Mutating an antibody Fv against acyl carrier protein

The target was acyl carrier protein, a small acidic protein that carries growing acyl chains between biosynthetic enzymes.

Target sequence: MNNTLESATDTLDRVNEIVLEQVPDLAVRIGPADRFSQDLGIDSLTFVDILVKVEKNFDIEIDDDELASVQTVQDILDLIARKQ

The site centred on a helical stretch where hydrophobic Leu45, Val48 and Val52 lay among polar Ser44, Asp49, Lys53 and Glu55. Around it were Asp43, a loop from Glu61 to Asp63, and helical Glu21, Gln22, Asp64 and Leu67.

Starting Fv: VH: EVQLQESGPSLVKPSQTLSLTCSVTGDSKRLRLISWIRKFPGNKLEYMGYILVNGETDYHPSLKSRISITRDTSKNQHYLQLSSVTTEDTATYYCANIFRDYWGEGTLVTVSA VL: DIVLTQSPATLSVTPGDSVSLSCRASQSVGKNLHWYQQKSHESPRLLIKYSSELESGIPSRFSGSGSGTDFTLSINSVETEDFGMYFCQQSVSGHLTFGGGTKLEIK

Modelled complex:
């Protein structure tokens, strides 16, 4: 359970800001169902950069074995909720 | 804390394949990737390539025909193979995790007849 | 490929001098430009990440600036332990490249 009382909308907004910082030319609107690679065109190295920023922004640690299940923005939101 | 250590031969003959191992010890749960970088005589650094935790690789275009980066997760080891070496491949070779600023000590490999 | 051009190639200074090192990219890298130091017989060490963010444990006499194609590493009042090689490195769009380096040496 997330103990910060942060709303799901606020978490999505913070994640989307991080993505846009790393990919400022992203032409699509970012929704929870968007897949990082297939829908947003984010390559694997850029995805790693995004994860570093997410860990710092939300003060969490994401293990490598947890990444295999991450395809969408919602998957990151779910990870954040589990780690808080 | 993560420690990286390179191992392999210090001398390789031209036309042979250079094979190096990067051994990872410590907390390896959040590595994300391992990259290989080399430093030439004259202090020039070259990013050779990397392997991500999911097994994807990417290689510098000038090396793409000769390089292979692999791993064995059960041994916590990562491998560099560079085929058809010449004296221009003489360098100090590092394995590194650039996102967490972990570097091995480097190993000098000399390519000489 | 994004080419990073560092200048000068060598910078000879006396301890106490303040210096600036330049890195120019062949195309925009935004703020995805990082600075490393490498002393003799040591592995590289990260100094500045994302153009201007000082890495934990790095002295405050180091600072970075720039965006796009032009970047500067500044060292205010060089100390004897600062002599060595300095490299810029970029990580845009899955391509990782280093600049050619600047050697900071004692005059």
């Amino acid at each position: 359970m997330n103990n910060t009382l942060e709303s799901a909308t606020d978490t999505l907004d913070r994640v989307n800001e991080i993505v846009l910082e790393q990919v400022p030319d992203l032409a699509v609107r970012i929704g929870p169902a968007d897949r990082f690679s297939q829908d947003l065109g984010i390559d694997s190295l850029t995805f790693v950069d995004i994860l570093v920023k997410v860990e710092k922004n939300f003060d969490i640690e994401i293990d490598d074995d947890e990444l295999a299940s991450v395809q969408t923005v919602q998957d990151i939101l779910d990870l954040i909720a589990r780690k808080q | 804390e993560v420690q990286l250590q390179e191992s392999g031969p210090s001398l390789v003959k031209p036309s042979q394949t250079l094979s190096l191992t990067c051994s990872v010890t410590g907390d390896s749960k959040r590595l994300r990737l391992i990259s290989w970088i080399r430093k030439f005589p004259g202090n020039k650094l070259e990013y050779m390539g990397y392997i991500l935790v999911n097994g994807e690789t990417d290689y510098h275009p000038s090396l793409k025909s000769r390089i292979s980066i692999t791993r064995d997760t059960s041994k916590n080891q990562h491998y560099l193979q560079l085929s058809s070496v010449t004296t221009e491949d003489t360098a100090t070779y590092y394995c590194a995790n650039i996102f967490r600023d972990y570097w091995g000590e480097g190993t000098l490999v000399t390519v000489s007849a | 490929d994004i080419v990073l051009t560092q200048s000068p190639a060598t910078l000879s200074v006396t301890p106490g001098d303040s210096v600036s090192l330049s890195c120019r990219a062949s195309q925009s890298v935004g703020k995805n430009l990082h600075w490393y130091q490498q002393k003799s017989h040591e592995s590289p060490r990260l100094l500045i990440k994302y153009s201007s963010e000082l890495e934990s444990g790095i002295p405050s006499r180091f600072s970075g600036s720039g965006s796009g194609t032009d970047f500067t590493l500044s060292i205010n009042s060089v100390e004897t332990e600062d002599f060595g090689m300095y490299f810029c490195q970029q990580s845009v769009s899955g391509h990782l490249t280093f600049g050619g380096g600047t050697k900071l040496e004692i005059k």

Binder residues carry H: for the heavy chain or L: for the light, and unprefixed residues belong to the target. Numbering is sequential along each chain. Each variant was built on and compared with the incumbent, the best design so far. All structures and binding outcomes were computed, and none was measured.

According to the prediction, H:R32G made the binder no better or worse at holding the target. In CDR-H1, H:Arg32 had packed on Val48 and Leu67, formed salt bridges with Glu55 and Asp64, and hydrogen-bonded to the Ile62 backbone. Glycine kept only the backbone hydrogen bond to Asp64, and the neighbouring H:Arg30 lost its salt bridge to Glu61. New packing, including H:Leu33 on Val48 and H:Arg100 on Val52, may have compensated. The starting design remained the incumbent.

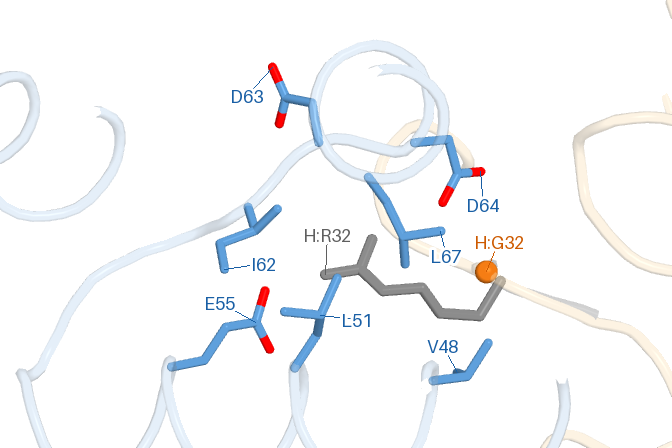
H:R32G near Val48, Glu55, Ile62, Asp64 and Leu67, with the old side chain gray, the new one orange and target residues blue. The close-ups each come from a single predicted structure, whose polar contacts are dashed; only those that persist from model to model count as bonds in the text.

The binder was next altered by H:L31F, and its predicted grip loosened greatly. H:Leu31 had hydrogen-bonded to Asp64 through its backbone, whereas the variant could not be placed reliably on the target. Phenylalanine has the same backbone, so its bulky ring may have disturbed the shape of CDR-H1.

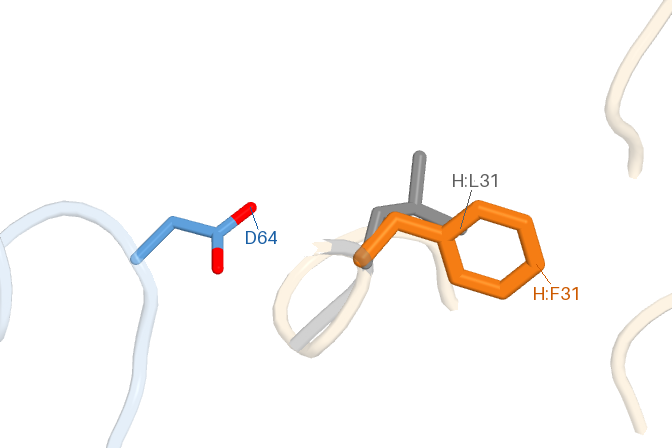
H:L31F beside Asp64.

Computed binding for H:R30K was much weaker. H:Arg30 had lain against Glu61 and Ile62 and formed a salt bridge with Glu61; with lysine, no dependable complex emerged. Both residues are positive, so charge alone seemed insufficient. Arginine's flat guanidinium group offers broader packing and more hydrogen-bonding options than lysine's amine.

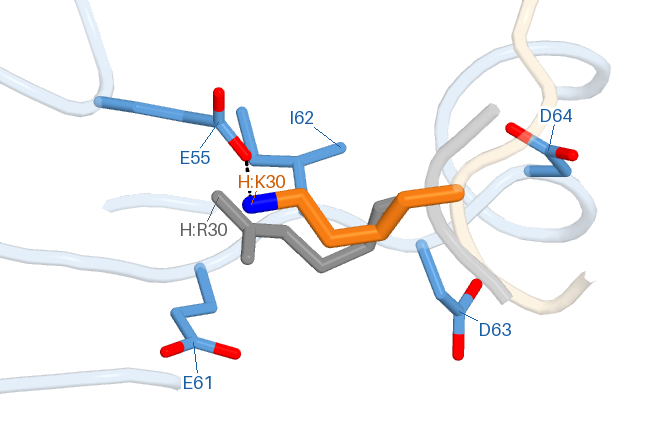
H:R30K with Glu55 and the stretch from Glu61 to Asp64.

The prediction for L:L96G was a binder worse at holding the target. From CDR-L3, L:Leu96 had packed against Leu45, while glycine made no lasting contact. Removing the side chain probably left part of that hydrophobic target residue uncovered.

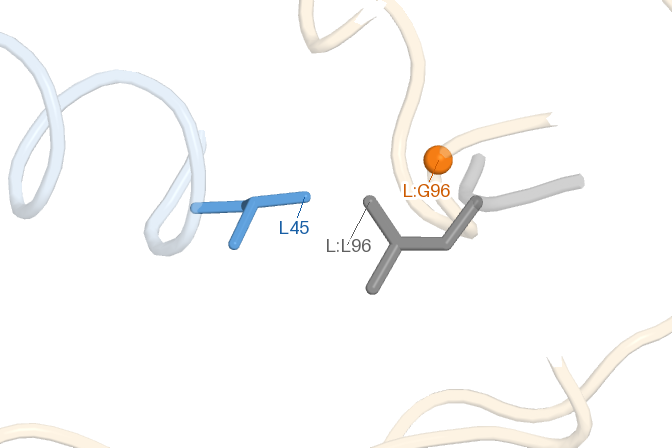
L:L96G opposite Leu45.

With H:K29T, the modelled grip became far looser. H:Lys29 had rested on Asp63 and shared a backbone-to-backbone hydrogen bond with Asp64, but the threonine variant had no trustworthy bound position. A short, beta-branched residue might have changed the local backbone, and it also removed a positive charge beside an acidic surface.

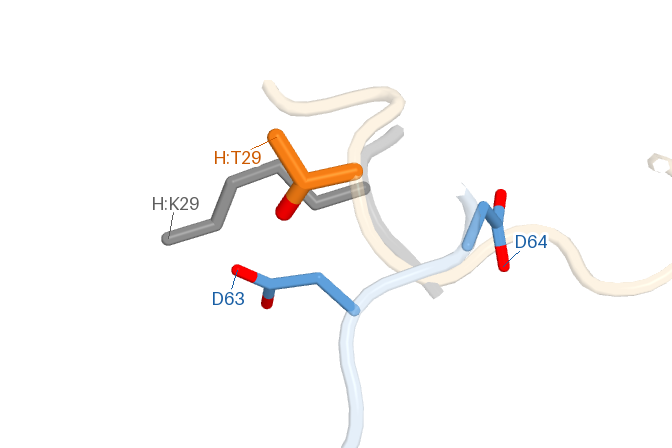
H:K29T beside Asp63 and Asp64.

For H:R30Y, the computation gave much weaker binding. Tyrosine could not reproduce the salt bridge from H:Arg30 to Glu61, and the position of the bound Fv became uncertain. Since neither a positive lysine nor a flat aromatic ring had substituted, this spot appeared to need arginine's combination of charge and shape.

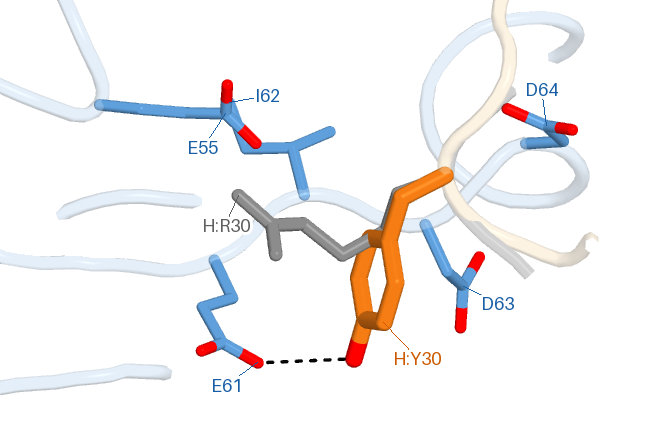
H:R30Y with Glu55 and the stretch from Glu61 to Asp64.

According to the prediction, H:F99A/L:S93G left the binder holding the target less well. H:Phe99 in CDR-H3 had covered Leu45, Val48, Asp49 and Val52, whereas alanine only grazed the valines. L:Ser93 had brushed Asp43 and Thr46, and glycine brushed Asp43 alone. H:Leu33 and L:Ser91 gained packing on the helix, but L:Glu53 came near the like-charged Glu21. Lost hydrophobic cover was a plausible cause, though the mutations were not tested separately.

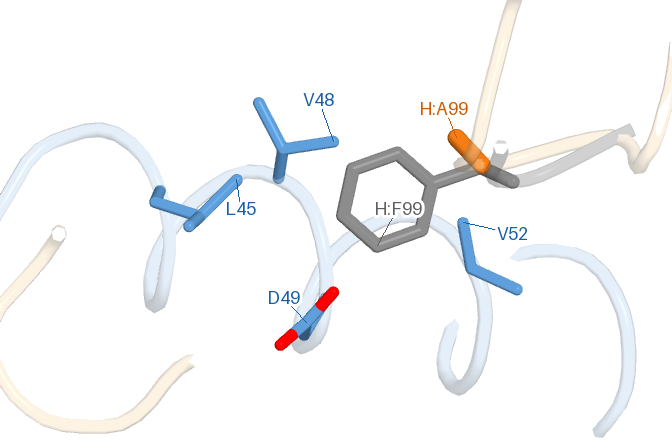
H:F99A facing Leu45, Val48, Asp49 and Val52.

The pair H:E56Q/L:Y50F was expected to loosen the grip sharply. H:Glu56 in CDR-H2 had hydrogen-bonded to Ser44, and L:Tyr50 in CDR-L2 had hydrogen-bonded to Asp49 while packing on Lys53. The variant yielded no reliable complex. Glutamine lacks the charge that makes glutamate a strong acceptor, and phenylalanine lacks tyrosine's hydroxyl, so either change, or both, could have been responsible.

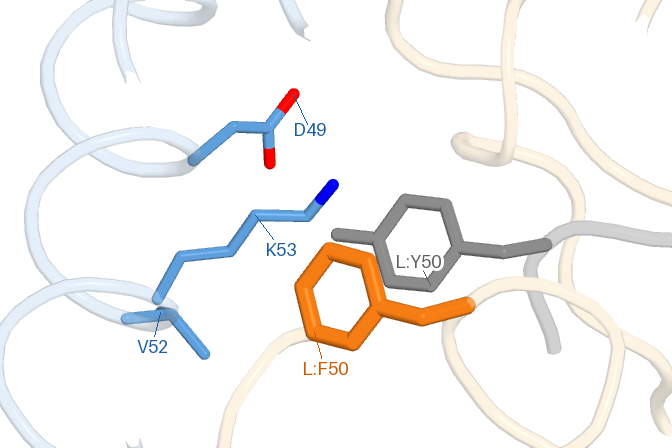
L:Y50F near Asp49, Val52 and Lys53.

Computed binding for L:S93P was essentially unaltered. Serine had made only glancing contact with Asp43 and Thr46, and proline still skimmed Asp43. This edge of CDR-L3 apparently tolerated losing a hydroxyl and stiffening its backbone. The incumbent stayed.

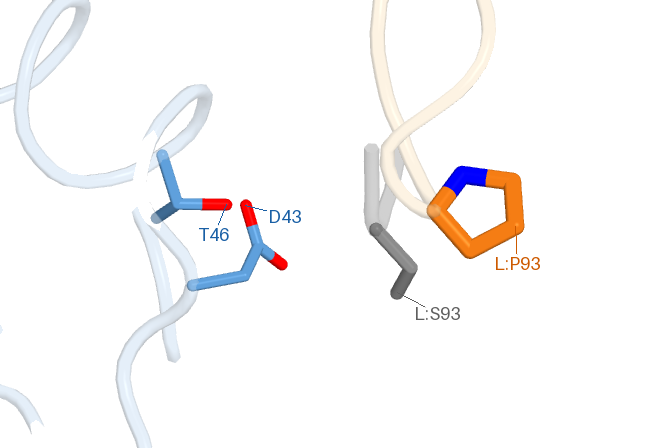
L:S93P near Asp43 and Thr46.

The prediction had L:G94A making the binder worse at holding the target. L:Gly94 had lightly touched Asp43 and Leu45, while alanine packed against Asp43. More contact was therefore no guarantee of improvement. The methyl group may have crowded the aspartate, or the loop may have needed a conformation that comes easily only to glycine.

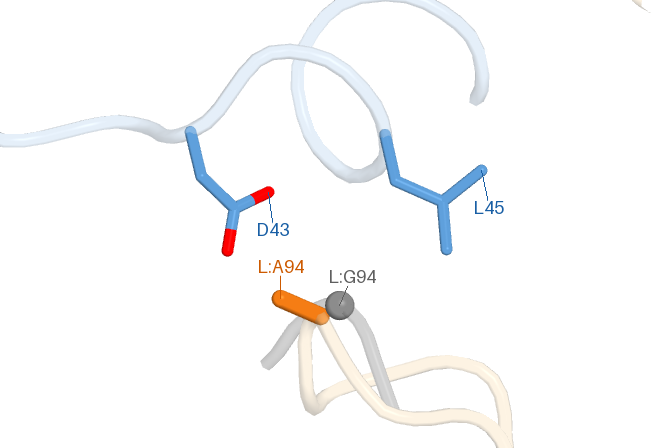
L:G94A beside Asp43 and Leu45.

The binder was then altered by L:S93N, which tightened its modelled grip. Asparagine only brushed Asp43, much as serine had, and the faint contact with Thr46 disappeared. The contacts did not explain the gain. This variant became the incumbent, and L:Asn93 was carried forward.

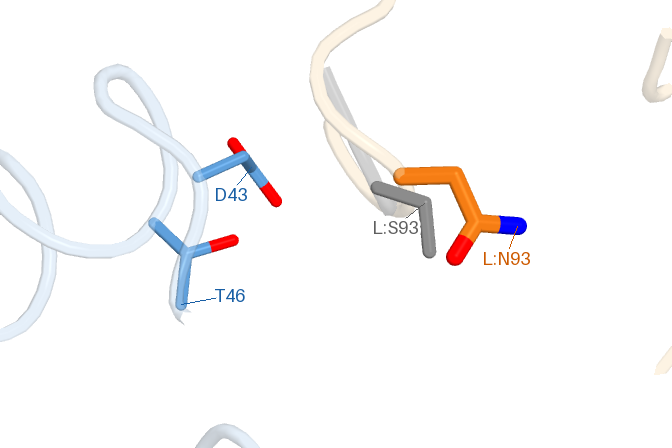
L:S93N near Asp43 and Thr46.

Computed binding for H:F99M/L:N93E was weaker. Methionine covered Leu45, Val48, Asp49 and Val52 as phenylalanine had, and glutamate, like asparagine, just reached Asp43. The variant thus put a negative charge near that aspartate, and L:Glu53 also approached Glu21. Repulsion could have contributed, as could methionine's flexibility, but neither mutation could be singled out.

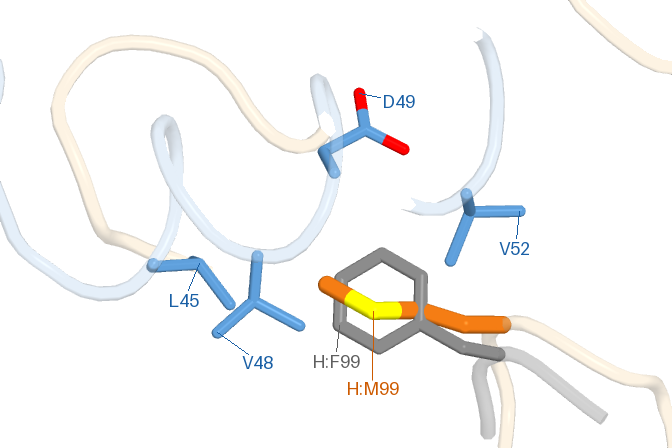
H:F99M facing Leu45, Val48, Asp49 and Val52.

According to the prediction, H:L31F/L:Y50L made the binder far worse at holding the target. H:Phe31 only grazed Asp64, without leucine's backbone hydrogen bond. L:Leu50 still packed on Lys53 but lost tyrosine's hydrogen bond to Asp49. Elsewhere in CDR-H1, H:Lys29 left Asp63, H:Arg30 left Ile62, H:Arg32 lost its backbone bond to Asp64, and H:Asp27 neared the like-charged Glu61. This supported the idea that phenylalanine displaced the loop. Because H:L31F had been so costly alone, the share due to L:Y50L remained unclear.

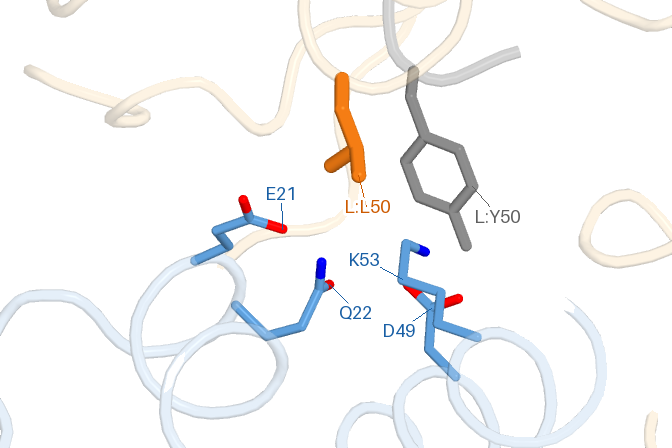
L:Y50L among Glu21, Gln22, Asp49 and Lys53.

With H:R32V, the predicted grip stayed about as it was, and the incumbent was retained. Valine preserved the packing on Val48 and Leu67 and the backbone bond to Asp64, while giving up arginine's salt bridges and its bond to Ile62. Together with the glycine variant, this suggested that the side chain at H:32 was dispensable, however well connected it looked. The backbone bond persisted with each of these residues.

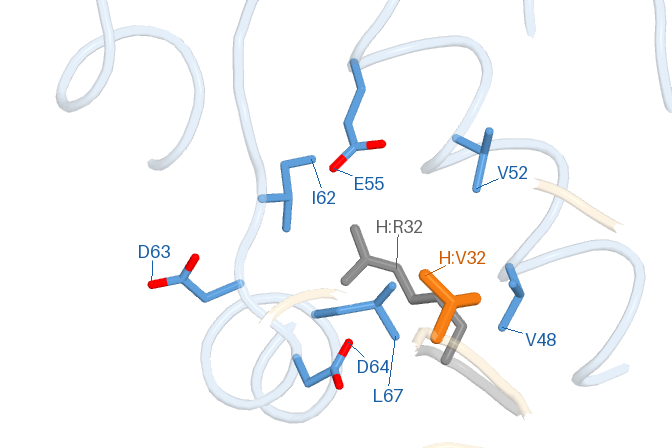
H:R32V near Val48, Glu55, Ile62, Asp64 and Leu67.

For L:N32T/L:N93F, the computation showed little change in binding. In CDR-L1, threonine skimmed Gln22 and Asp49 as asparagine had, and L:Phe93 stayed in marginal contact with Asp43. Both positions seemed peripheral, although opposing effects could have cancelled. Neither mutation was kept.

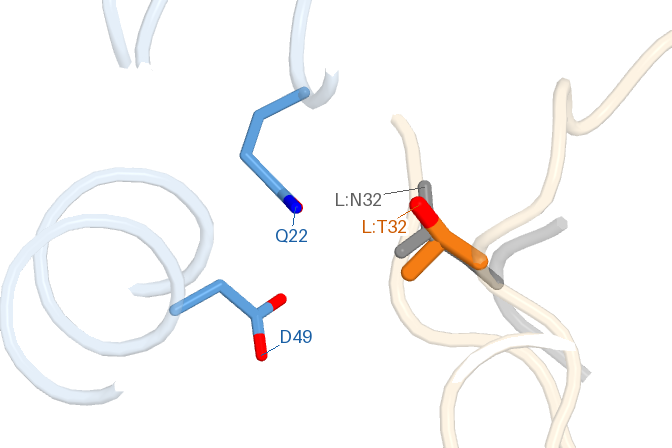
L:N32T near Gln22 and Asp49.

The prediction for H:V53S/H:F99L was a binder better at holding the target. In CDR-H2, serine packed on Asp64 as valine had, offering a small polar group beside the carboxylate. Leucine maintained phenylalanine's contacts with Leu45, Val48, Asp49 and Val52, and H:Arg32 gained packing on Val52. A compact, branched side chain may have fitted the helix more snugly, or serine may have suited the aspartate better; the pair did not separate these possibilities. Both mutations joined L:S93N in the new incumbent.

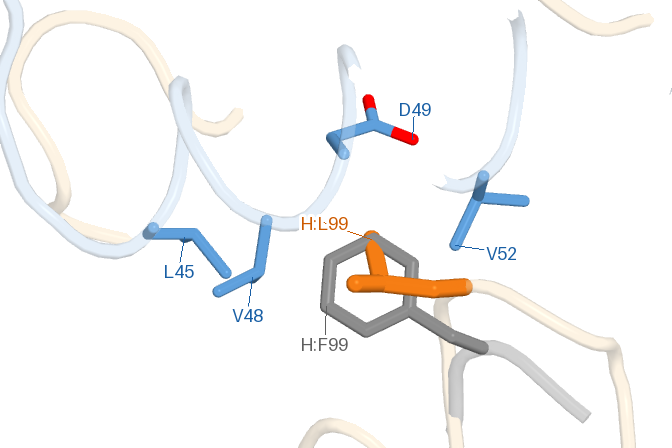
H:F99L facing Leu45, Val48, Asp49 and Val52.

The binder was altered by H:L52V/H:E56D, and its modelled grip loosened. H:Leu52 had packed on Ser44 and Leu45, but valine reached only Ser44. H:Asp56 kept glutamate's hydrogen bond to Ser44 and also packed against it. Farther away, H:Arg32 lost contact with Val52 and Leu67, and the salt bridge between L:Glu53 and Lys53 disappeared. Shortening both CDR-H2 side chains may have shifted how the whole Fv sat.

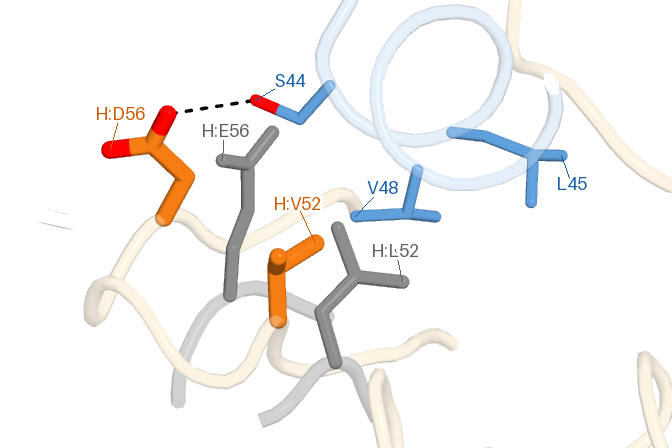
H:L52V/H:E56D near Ser44, Leu45 and Val48.

Computed binding for H:Y50G was far weaker. H:Tyr50 had packed against Leu45, and glycine made no stable contact. H:Leu33 picked up packing on Leu45, but H:Leu99 lost Asp49, H:Arg32 lost Val52, and L:Tyr50 lost its hydrogen bond to Asp49. The ring probably both covered Leu45 and supported the surrounding interface.

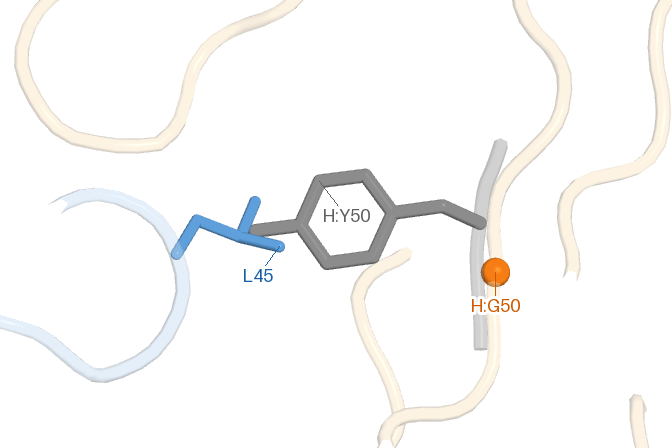
H:Y50G opposite Leu45.

The best design overall was the incumbent carrying H:V53S/H:F99L/L:S93N. It was predicted to bind better than the start, with moderate confidence in the modelled interface.

Final Fv: VH: EVQLQESGPSLVKPSQTLSLTCSVTGDSKRLRLISWIRKFPGNKLEYMGYILSNGETDYHPSLKSRISITRDTSKNQHYLQLSSVTTEDTATYYCANILRDYWGEGTLVTVSA VL: DIVLTQSPATLSVTPGDSVSLSCRASQSVGKNLHWYQQKSHESPRLLIKYSSELESGIPSRFSGSGSGTDFTLSINSVETEDFGMYFCQQSVNGHLTFGGGTKLEIK

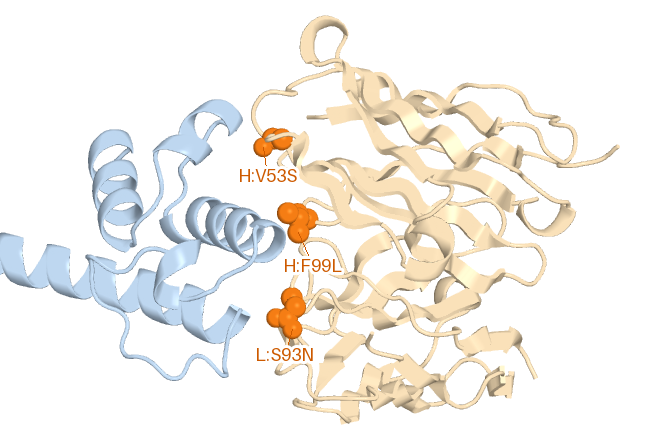
The final complex, with the target pale blue, the binder pale orange and side chains that differ from the start shown as orange spheres.

The predictions favored a binder that enclosed Leu45 with H:Tyr50, H:Leu52 and L:Leu96 and laid a substantial hydrophobic side chain, leucine in the best design, from H:99 across Val48 and Val52. Cutting H:Tyr50 or L:Leu96 to glycine was costly, and alanine at H:99 appeared in a variant with weaker computed binding.

At the acidic stretch from Glu61 to Asp64, they favored keeping H:Lys29, H:Arg30 and H:Leu31, with arginine pairing with Glu61 and the CDR-H1 backbone bonding to Asp64. Even lysine at H:30 was unfavorable, whereas H:32 accepted much smaller residues.

Around the rim, the favored design had H:Glu56 bonding to Ser44, L:Tyr50 bonding to Asp49 and a small polar H:Ser53 beside Asp64, though none of these was tested alone. Near Asp43, the predictions preferred glycine at L:94 and asparagine over serine at the fairly tolerant L:93. They argued against an aromatic ring at H:31, gaps around Leu45 and, more tentatively, negative charge close to the target's acidic residues.